Nanobody mutations at the surface of a WYL domain-containing protein

The binder, a nanobody (VHH), covers a patch of strands and adjoining loops on a WYL domain-containing protein from an Acidobacteriota bacterium. The patch mixes aromatic and aliphatic side chains with polar and charged ones.

Target sequence: MVDAMELQSACDASLRFAIENKRLVCFLYNSKWRVAEPHDYGVKHGASRLLVYQVRGESSGIVRGWKLLDTAKIDQLAVLEATFRGTRGRPDQHHIHWDELFARVR

Starting binder: QVQLQESGGGLVEAGGSLRLSCLGSGLDLGKYVSGWFRQAPGKEREFVASIFGSDGRTNYADSVKGRFTISRDNAKNTVYLQMSSLKPEDTAVYYCAGLDDGLNFVWGQGTQVTVSS

Here is the predicted structure of the unmutated complex.
């Protein structure tokens, strides 16, 4: 995780942009490539985290679904041209309490 | 029909060089991300290098930085891995992977690289 501050800085702006513009993101996480919808980005349990709905790629478990990621472990993030509809379902279906919320998709 | 085909593997002495090629058919390797992974016997597959279509940004695993270079020739729809200063621990099957238009990751069948001491 060398230069995590620099990557976190680039990741922060890219995550806010992707969420605000409903853009899919592609990234490496735990040596697995993923394509996901970024939904919530903020601080939870003292660490910067990203709530995504993964739509493609690999996972140690079920590929499609909600994942709560540690942004420090997100590597090689790219904001794709492809977009998604926005929030999924009713507000209570992905209810997560955040200590501080930086961005949330509508 | 979407395929990735690796080539250029072989047997090489430590300190030597090899260039791997990954030819894409039915997908544009220059559009999204593509890259190389490797798997040694008894070990998990590990990331080696990637190149992004949007800005050409490259990334490398720490174990190969300074020795390996990923590049792309869009006219040939081909991604390359130039390997230099090879070590016995680089011995593995090398796989190409890329993201297609359907946002599916496509994997090649792999090419064997064996580095003898």

All structures and effects described here come from computation, and none from experiment. Numbering is sequential along each chain and follows no antibody scheme. Every mutation is in the binder, and each variant is compared with the parent sequence, the best design up to that point.

Initially, binder Val33, Phe37, Ser50, Phe52 and Phe105 surround target Trp33. CDR2 lies against target Gln76, CDR3 hydrogen-bonds to target Arg56, and framework Arg45 forms a salt bridge with target Glu58.

1. The binder with valine 33 to isoleucine and glycine 102 to aspartate is predicted to be a hit comparable to the parent sequence. In CDR1, isoleucine packs against target Trp33 as valine does. In CDR3, Asp102 only grazes target Arg56 and lacks the glycine's backbone hydrogen bond. The parent is retained.

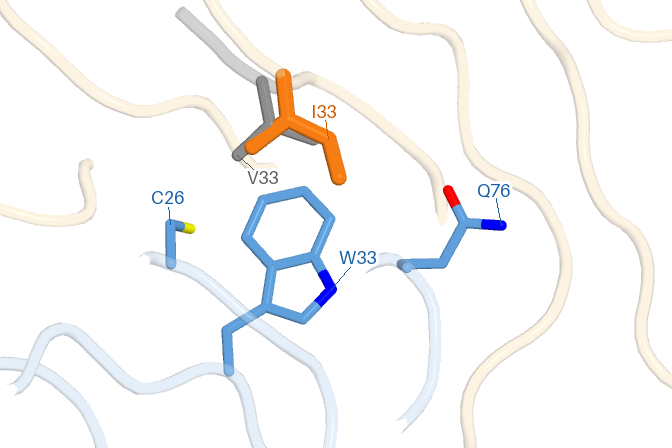
Valine 33 to isoleucine beside target Cys26, Trp33 and Gln76, with the old side chain gray, the new one orange and target residues blue. The close-ups each come from a single predicted structure, whose polar contacts are dashed; the text counts only contacts that most of the models share.

2. Summary for glycine 102 to serine and asparagine 104 to arginine: a neutral change in predicted binding. Ser102 keeps the backbone hydrogen bond to target Arg56. Arg104 trades a hydrogen bond for packing against that arginine, bringing like charges together at no evident net cost. Neither mutation is kept.

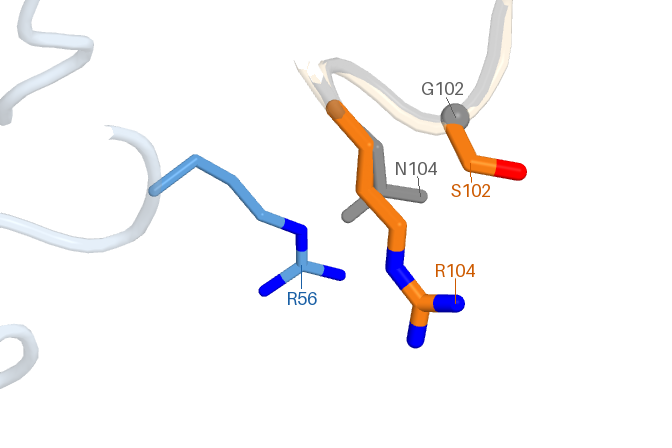
Asparagine 104 to arginine and glycine 102 to serine near target Arg56.

3. With serine 50 to glycine and asparagine 104 to histidine, computed affinity roughly matches the parent's. Gly50 in CDR2 gives up the serine's hydrogen bond to target Gln76 and most contact with target Trp33. His104 both bonds to and packs against target Arg56, which may compensate. The parent is unchanged.

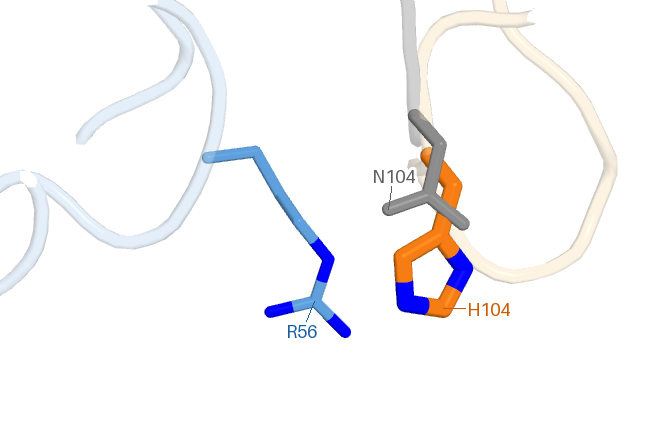
Asparagine 104 to histidine near target Arg56.

4. The binder with serine 50 to arginine, phenylalanine 52 to glutamine and arginine 57 to lysine is a stronger predicted hit. Arg50 leaves target Trp33, hydrogen-bonds to the backbone of target Gln76 and Leu77, and packs against Gln76 and Ala78. Gln52 sheds the ring's contacts with Trp33 and Gln76, keeps Ala78 and bonds to the target Val79 backbone. Lys57 loses the arginine's bond to Leu77, while binder Tyr32 and Ser54 reach target Ala82 and Glu81, respectively.

Long polar side chains plausibly suit this exposed backbone, although no single mutation can be credited. All three enter the parent sequence.

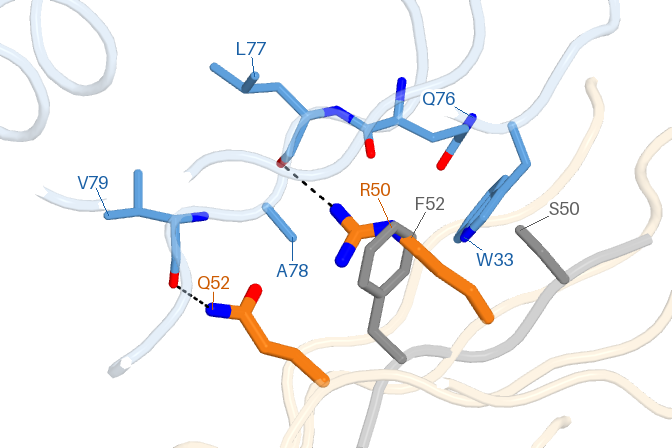
Serine 50 to arginine and phenylalanine 52 to glutamine beside target Trp33, Gln76, Leu77, Ala78 and Val79.

5. Summary for valine 33 to proline, arginine 50 to histidine and phenylalanine 105 to tyrosine: a large predicted setback, with no reliable binding geometry. Proline may distort CDR1, histidine lacks arginine's reach, and tyrosine adds a hydroxyl where Phe105 meets target Cys26, Trp33 and Val35. The variant is discarded.

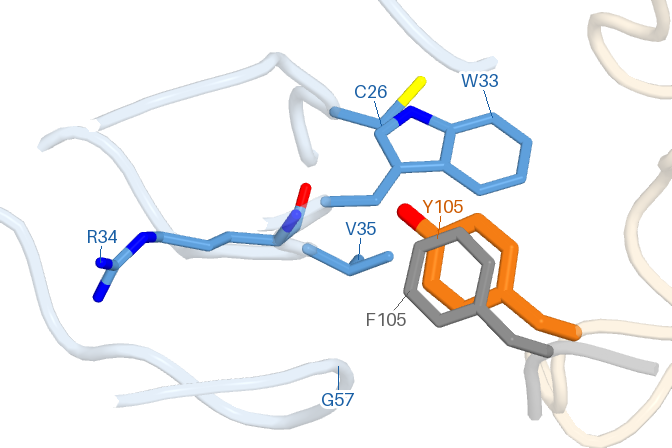
Phenylalanine 105 to tyrosine beside target Cys26, Trp33, Arg34, Val35 and Gly57.

6. With asparagine 59 to aspartate, asparagine 104 to proline and phenylalanine 105 to glycine, predicted affinity falls sharply and the binder cannot be placed with confidence. Asn59 has little contact to lose. Proline cannot supply the side-chain bond to target Arg56 and glycine removes a hydrophobic ring, so the CDR3 changes are the likelier cause. The parent stands.

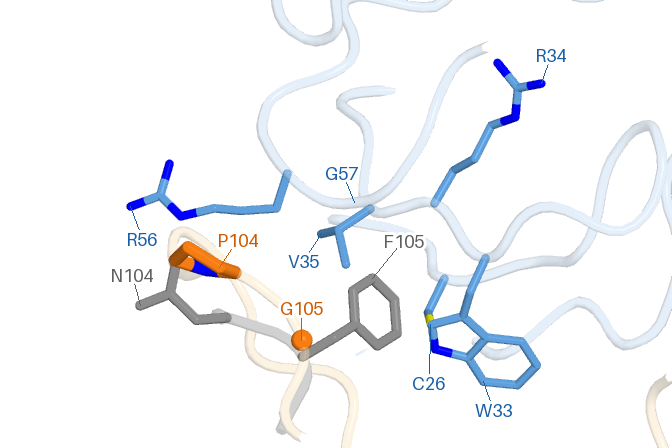
Phenylalanine 105 to glycine and asparagine 104 to proline, laid onto the parent's pose near target Trp33, Val35 and Arg56.

7. The binder with arginine 50 to serine and glycine 102 to aspartate is a stronger hit in the prediction. Ser50 makes no steady contact, giving up the arginine's backbone bonds, while Asp102 preserves the backbone bond to target Arg56. Binder Ala97 gains packing against target Trp33 as binder Phe47 loses it.

These contacts do not readily explain the gain. A negative charge near Arg56 might help, but the same mutation brings no net benefit in variant 1. Both mutations are carried forward.

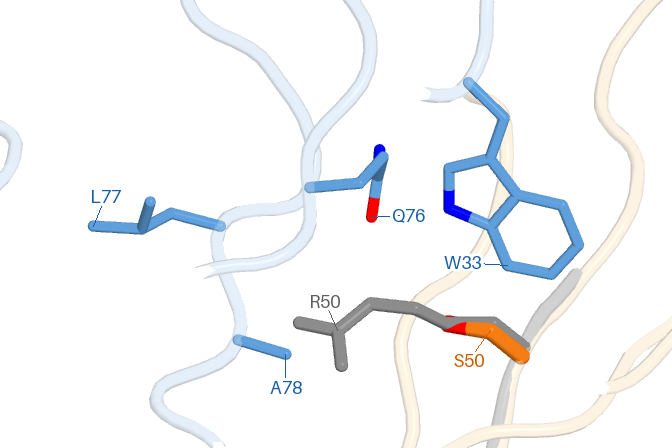
Arginine 50 to serine beside target Trp33, Gln76, Leu77 and Ala78.

8. Summary for asparagine 59 to phenylalanine and phenylalanine 105 to leucine: a large predicted improvement. Phe59 packs against target Gln76, offering a broader, flatter face than asparagine. Leu105 keeps target Trp33 and Gly57, releases Cys26, Arg34 and Val35, and reaches Glu58.

Elsewhere, binder Phe47 gains a backbone hydrogen bond to target Ser31, Ser50 bonds to Gln76 again, and Leu103 replaces Leu99 against target Leu80. Binder Tyr32 and Gln52 lose their packing against target Ala82 and Ala78. The pair appears to reseat the binder slightly, and both join the parent sequence.

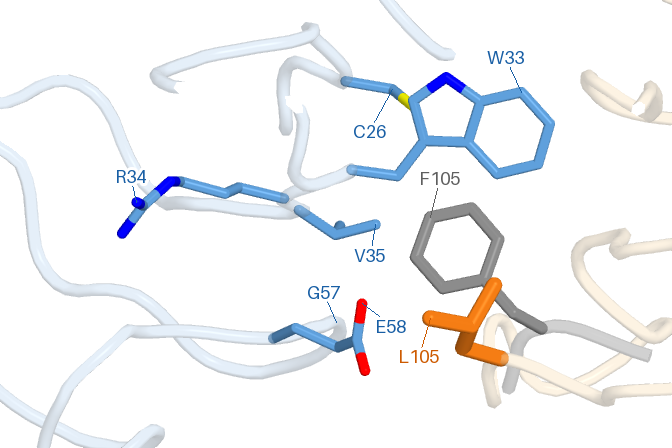
Phenylalanine 105 to leucine beside target Cys26, Trp33, Arg34, Val35, Gly57 and Glu58.

9. With serine 50 to threonine and leucine 99 to isoleucine, computed affinity drops steeply and no dependable complex emerges. Both add a branch next to the backbone, which may disturb the Ser50 bond to target Gln76 or the Leu99 packing against target Val35. Neither is adopted.

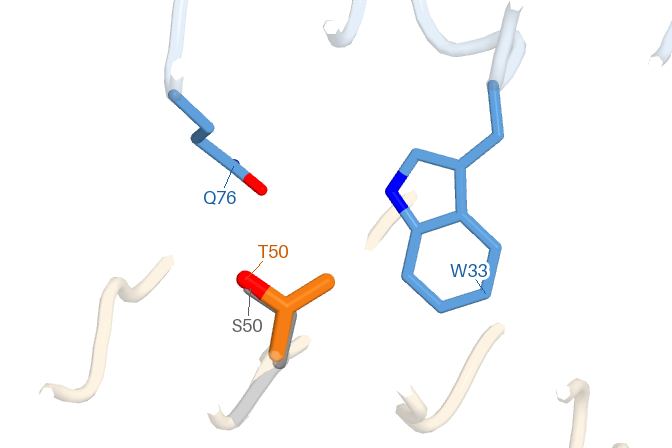
Serine 50 to threonine, laid onto the parent's pose near target Trp33 and Gln76.

10. The binder with tyrosine 32 to leucine, glutamine 52 to phenylalanine and leucine 105 to phenylalanine is a weaker predicted hit. Leu32 loses target Leu80, whereas Phe52 packs more fully against target Gln76 and Ala78. Phe105 regains target Arg34 and Val35 but leaves Glu58, as does binder Trp107. The backbone bond to target Arg56 passes from Asp102 to Leu103, and binder Glu44 pairs with target Lys32. The losses apparently outweigh the gains, and the parent remains.

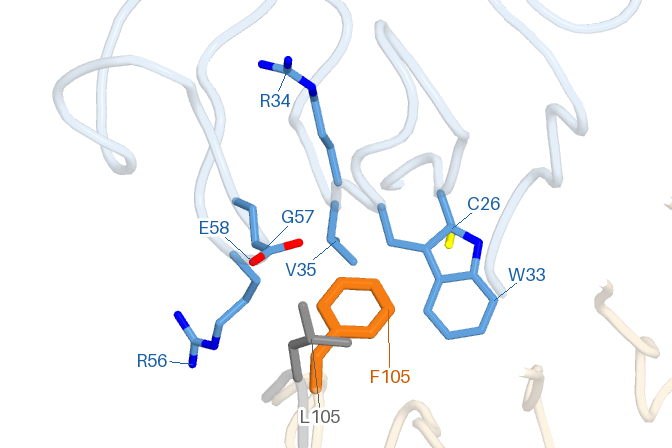
Leucine 105 to phenylalanine beside target Trp33, Arg34, Val35, Gly57 and Glu58.

11. Summary for serine 34 to glutamate, serine 50 to glutamate and leucine 103 to lysine: a severe predicted setback, leaving the binder's placement uncertain. Charges replace small residues near target Trp33 and Gln76 and a leucine lying against target Leu80. Crowding or partial burial of these charges may be responsible. None is kept.

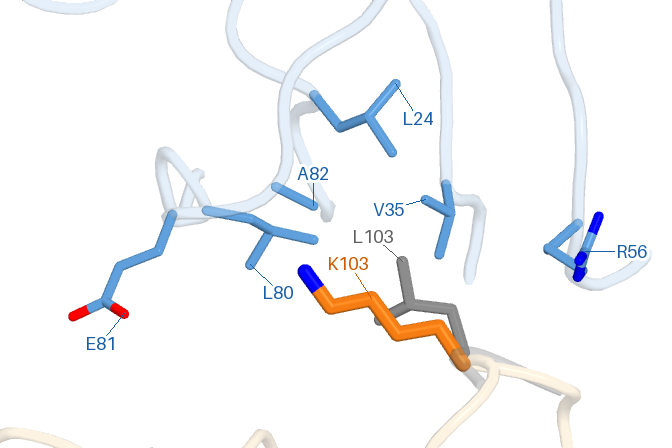
Leucine 103 to lysine, laid onto the parent's pose near target Leu24, Val35, Arg56 and Leu80.

12. With alanine 97 to glutamate, glycine 98 to asparagine and leucine 103 to arginine, predicted affinity decreases greatly, without a credible docked structure. Ala97 and Gly98 lie by the target Trp33 ring, where larger polar groups probably fit poorly. Position 103 again swaps a nonpolar contact for a charge. The parent is retained.

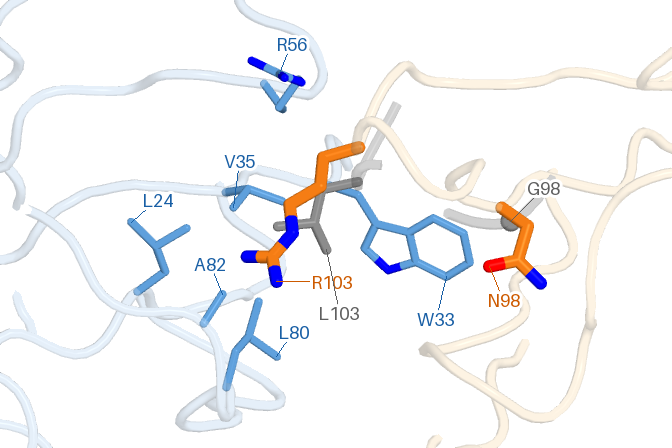
Leucine 103 to arginine and glycine 98 to asparagine, laid onto the parent's pose near target Trp33, Val35, Arg56 and Leu80.

13. The binder with serine 34 to glycine, phenylalanine 59 to leucine and asparagine 104 to serine is predicted to be a much weaker hit. Gly34 loses a marginal contact with target Trp33, and Ser104 no longer bonds to target Arg56. Leu59 packs against target Asp75 and Gln76, and binder Gln52 and Lys57 gain bonds to Gln76. However, binder Phe47 loses target Ser31 and Gln76, and Ala97 loses Trp33, suggesting a less favorable seating. The variant is dropped.

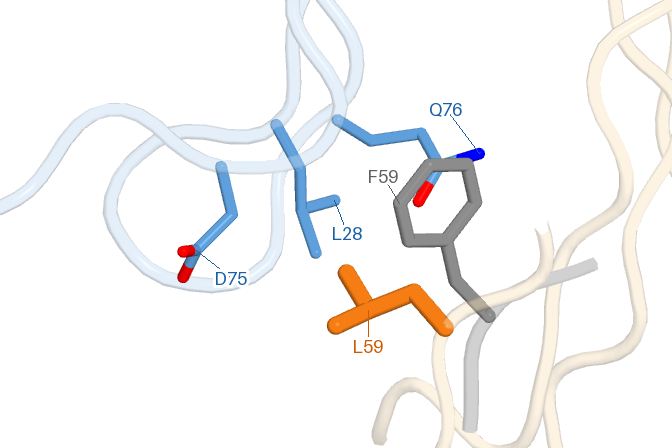
Phenylalanine 59 to leucine beside target Leu28, Asp75 and Gln76.

14. Summary for phenylalanine 59 to methionine, leucine 103 to phenylalanine and asparagine 104 to histidine: a major predicted setback. Phe103 extends from target Leu80 to Val35 and Ala82, His104 keeps the bond to target Arg56, and Met59 adds target Asp75. Yet binder Phe47 again loses Ser31 and Gln76, and Phe37 loses target Leu28. The resemblance to variant 13 suggests that the ring at 59 supports these framework contacts. The parent stands.

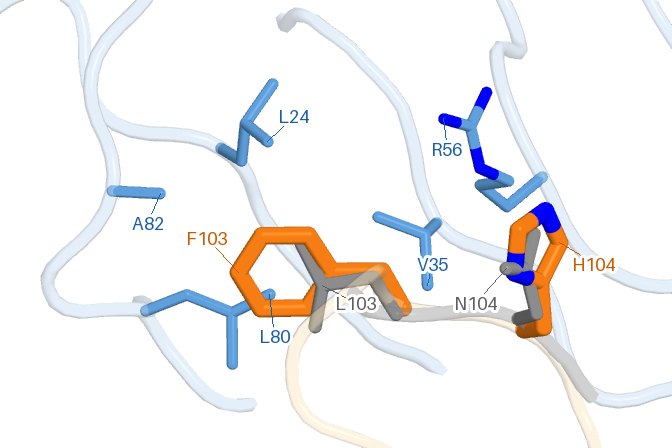
Leucine 103 to phenylalanine and asparagine 104 to histidine beside target Leu24, Val35, Arg56, Leu80 and Ala82.

15. With valine 33 to tyrosine and leucine 99 to valine, modelled affinity falls far below the parent's and the binding mode is unresolved. Tyrosine may be too bulky beside target Trp33, and valine may be too short or wrongly branched for target Val35. Both are set aside.

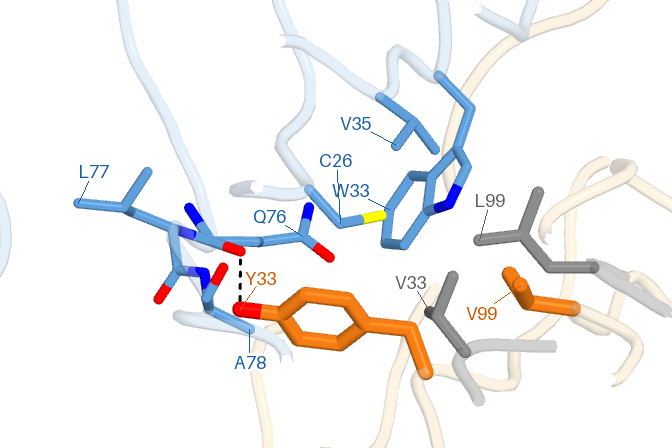
Valine 33 to tyrosine and leucine 99 to valine near target Cys26, Trp33, Val35 and Gln76.

16. The binder with serine 34 to threonine and asparagine 104 to glycine is a far weaker predicted hit, with no trustworthy orientation. Threonine adds bulk near target Trp33, while glycine removes the bond to target Arg56 and may loosen CDR3. Losing that bond alone seems insufficient, given variant 2. The parent is unchanged.

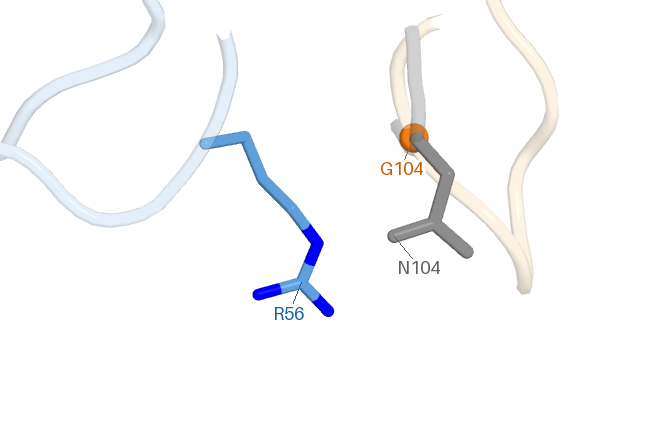
Asparagine 104 to glycine, laid onto the parent's pose near target Arg56.

17. Summary for valine 33 to isoleucine and asparagine 104 to threonine: a neutral change in computed binding. Ile33 maintains the packing against target Trp33, while Thr104 only brushes target Arg56. Binder Gln52 gains a bond to the target Gln76 backbone, and Leu99 loses target Val35. The bond from position 104 again appears dispensable. The parent is kept.

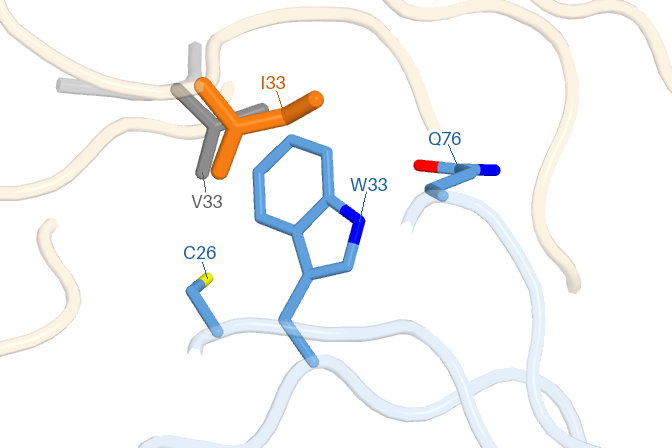
Valine 33 to isoleucine beside target Cys26, Trp33 and Gln76.

18. With phenylalanine 59 to isoleucine and leucine 105 to phenylalanine, predicted affinity is greatly reduced. Ile59 still packs against target Gln76, and Phe105 exchanges target Glu58 for Cys26, Arg34 and Val35. Binder Phe47 loses Gln76 and touches target Ser31 without bonding to it, while Asp102 loses its bond to target Arg56. Wider packing at 105 apparently does not compensate. Neither mutation is adopted.

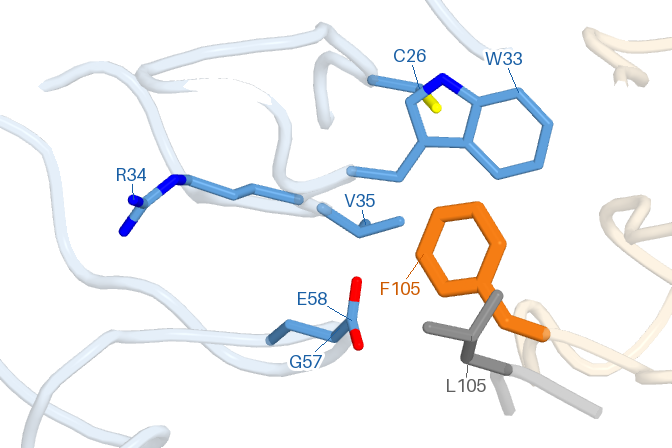
Leucine 105 to phenylalanine beside target Cys26, Trp33, Arg34, Val35, Gly57 and Glu58.

19. The binder with tyrosine 32 to valine and glycine 35 to isoleucine is a much weaker predicted hit and finds no well-defined position. Valine is probably too short to replace Tyr32 against target Leu80, and isoleucine may crowd target Trp33. The parent is retained.

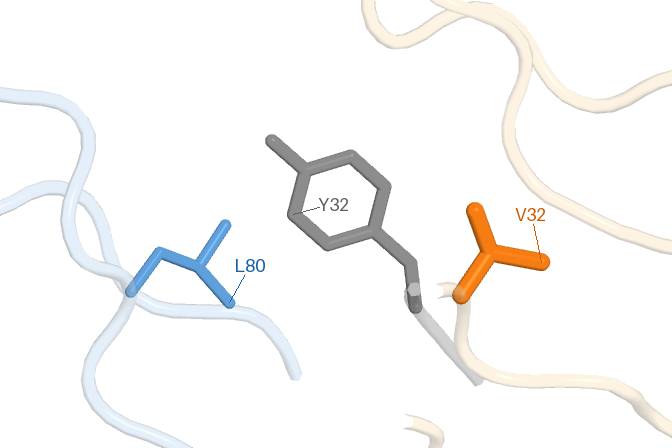
Tyrosine 32 to valine, laid onto the parent's pose near target Leu80.

Variant 8 is the best design overall, with a confidently modelled interface and far better predicted binding than the start. It differs from the starting binder by Gln52, Lys57, Phe59, Asp102 and Leu105.

Final binder: QVQLQESGGGLVEAGGSLRLSCLGSGLDLGKYVSGWFRQAPGKEREFVASIQGSDGKTFYADSVKGRFTISRDNAKNTVYLQMSSLKPEDTAVYYCAGLDDDLNLVWGQGTQVTVSS

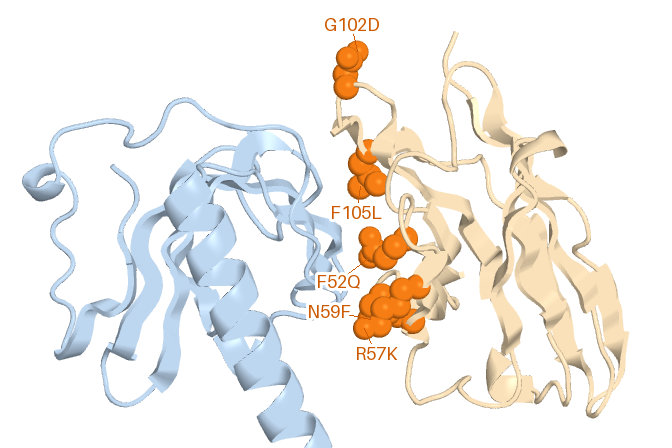
The final complex, with the target pale blue, the binder pale orange and side chains that differ from the start as orange spheres.

The predictions favor a close, mostly nonpolar enclosure of target Trp33 by binder Val33, Phe37, Ala97 and Leu105, with isoleucine also accepted at 33. Binder Leu99 covers target Val35, and Tyr32 and Leu103 cover target Leu80. The largest gain pairs phenylalanine at 59, against target Gln76, with leucine at 105, toward target Glu58. Each aliphatic replacement of Phe59 accompanies loss of the bond from binder Phe47 to target Ser31 and a large predicted decline.

Around this core, binder Arg45 pairs with target Glu58, Trp107 packs against that glutamate, Ser50 bonds to target Gln76, and Asp102 and Asn104 bond to target Arg56. Position 104 appears to tolerate several polar residues.

The predictions disfavor added bulk or charge at binder positions 34, 35, 97 and 98, proline or tyrosine at 33, aliphatic replacements at 32, branching next to the backbone at 99, and positive charge at 103. Because every variant combines mutations, these preferences for individual positions remain inferences.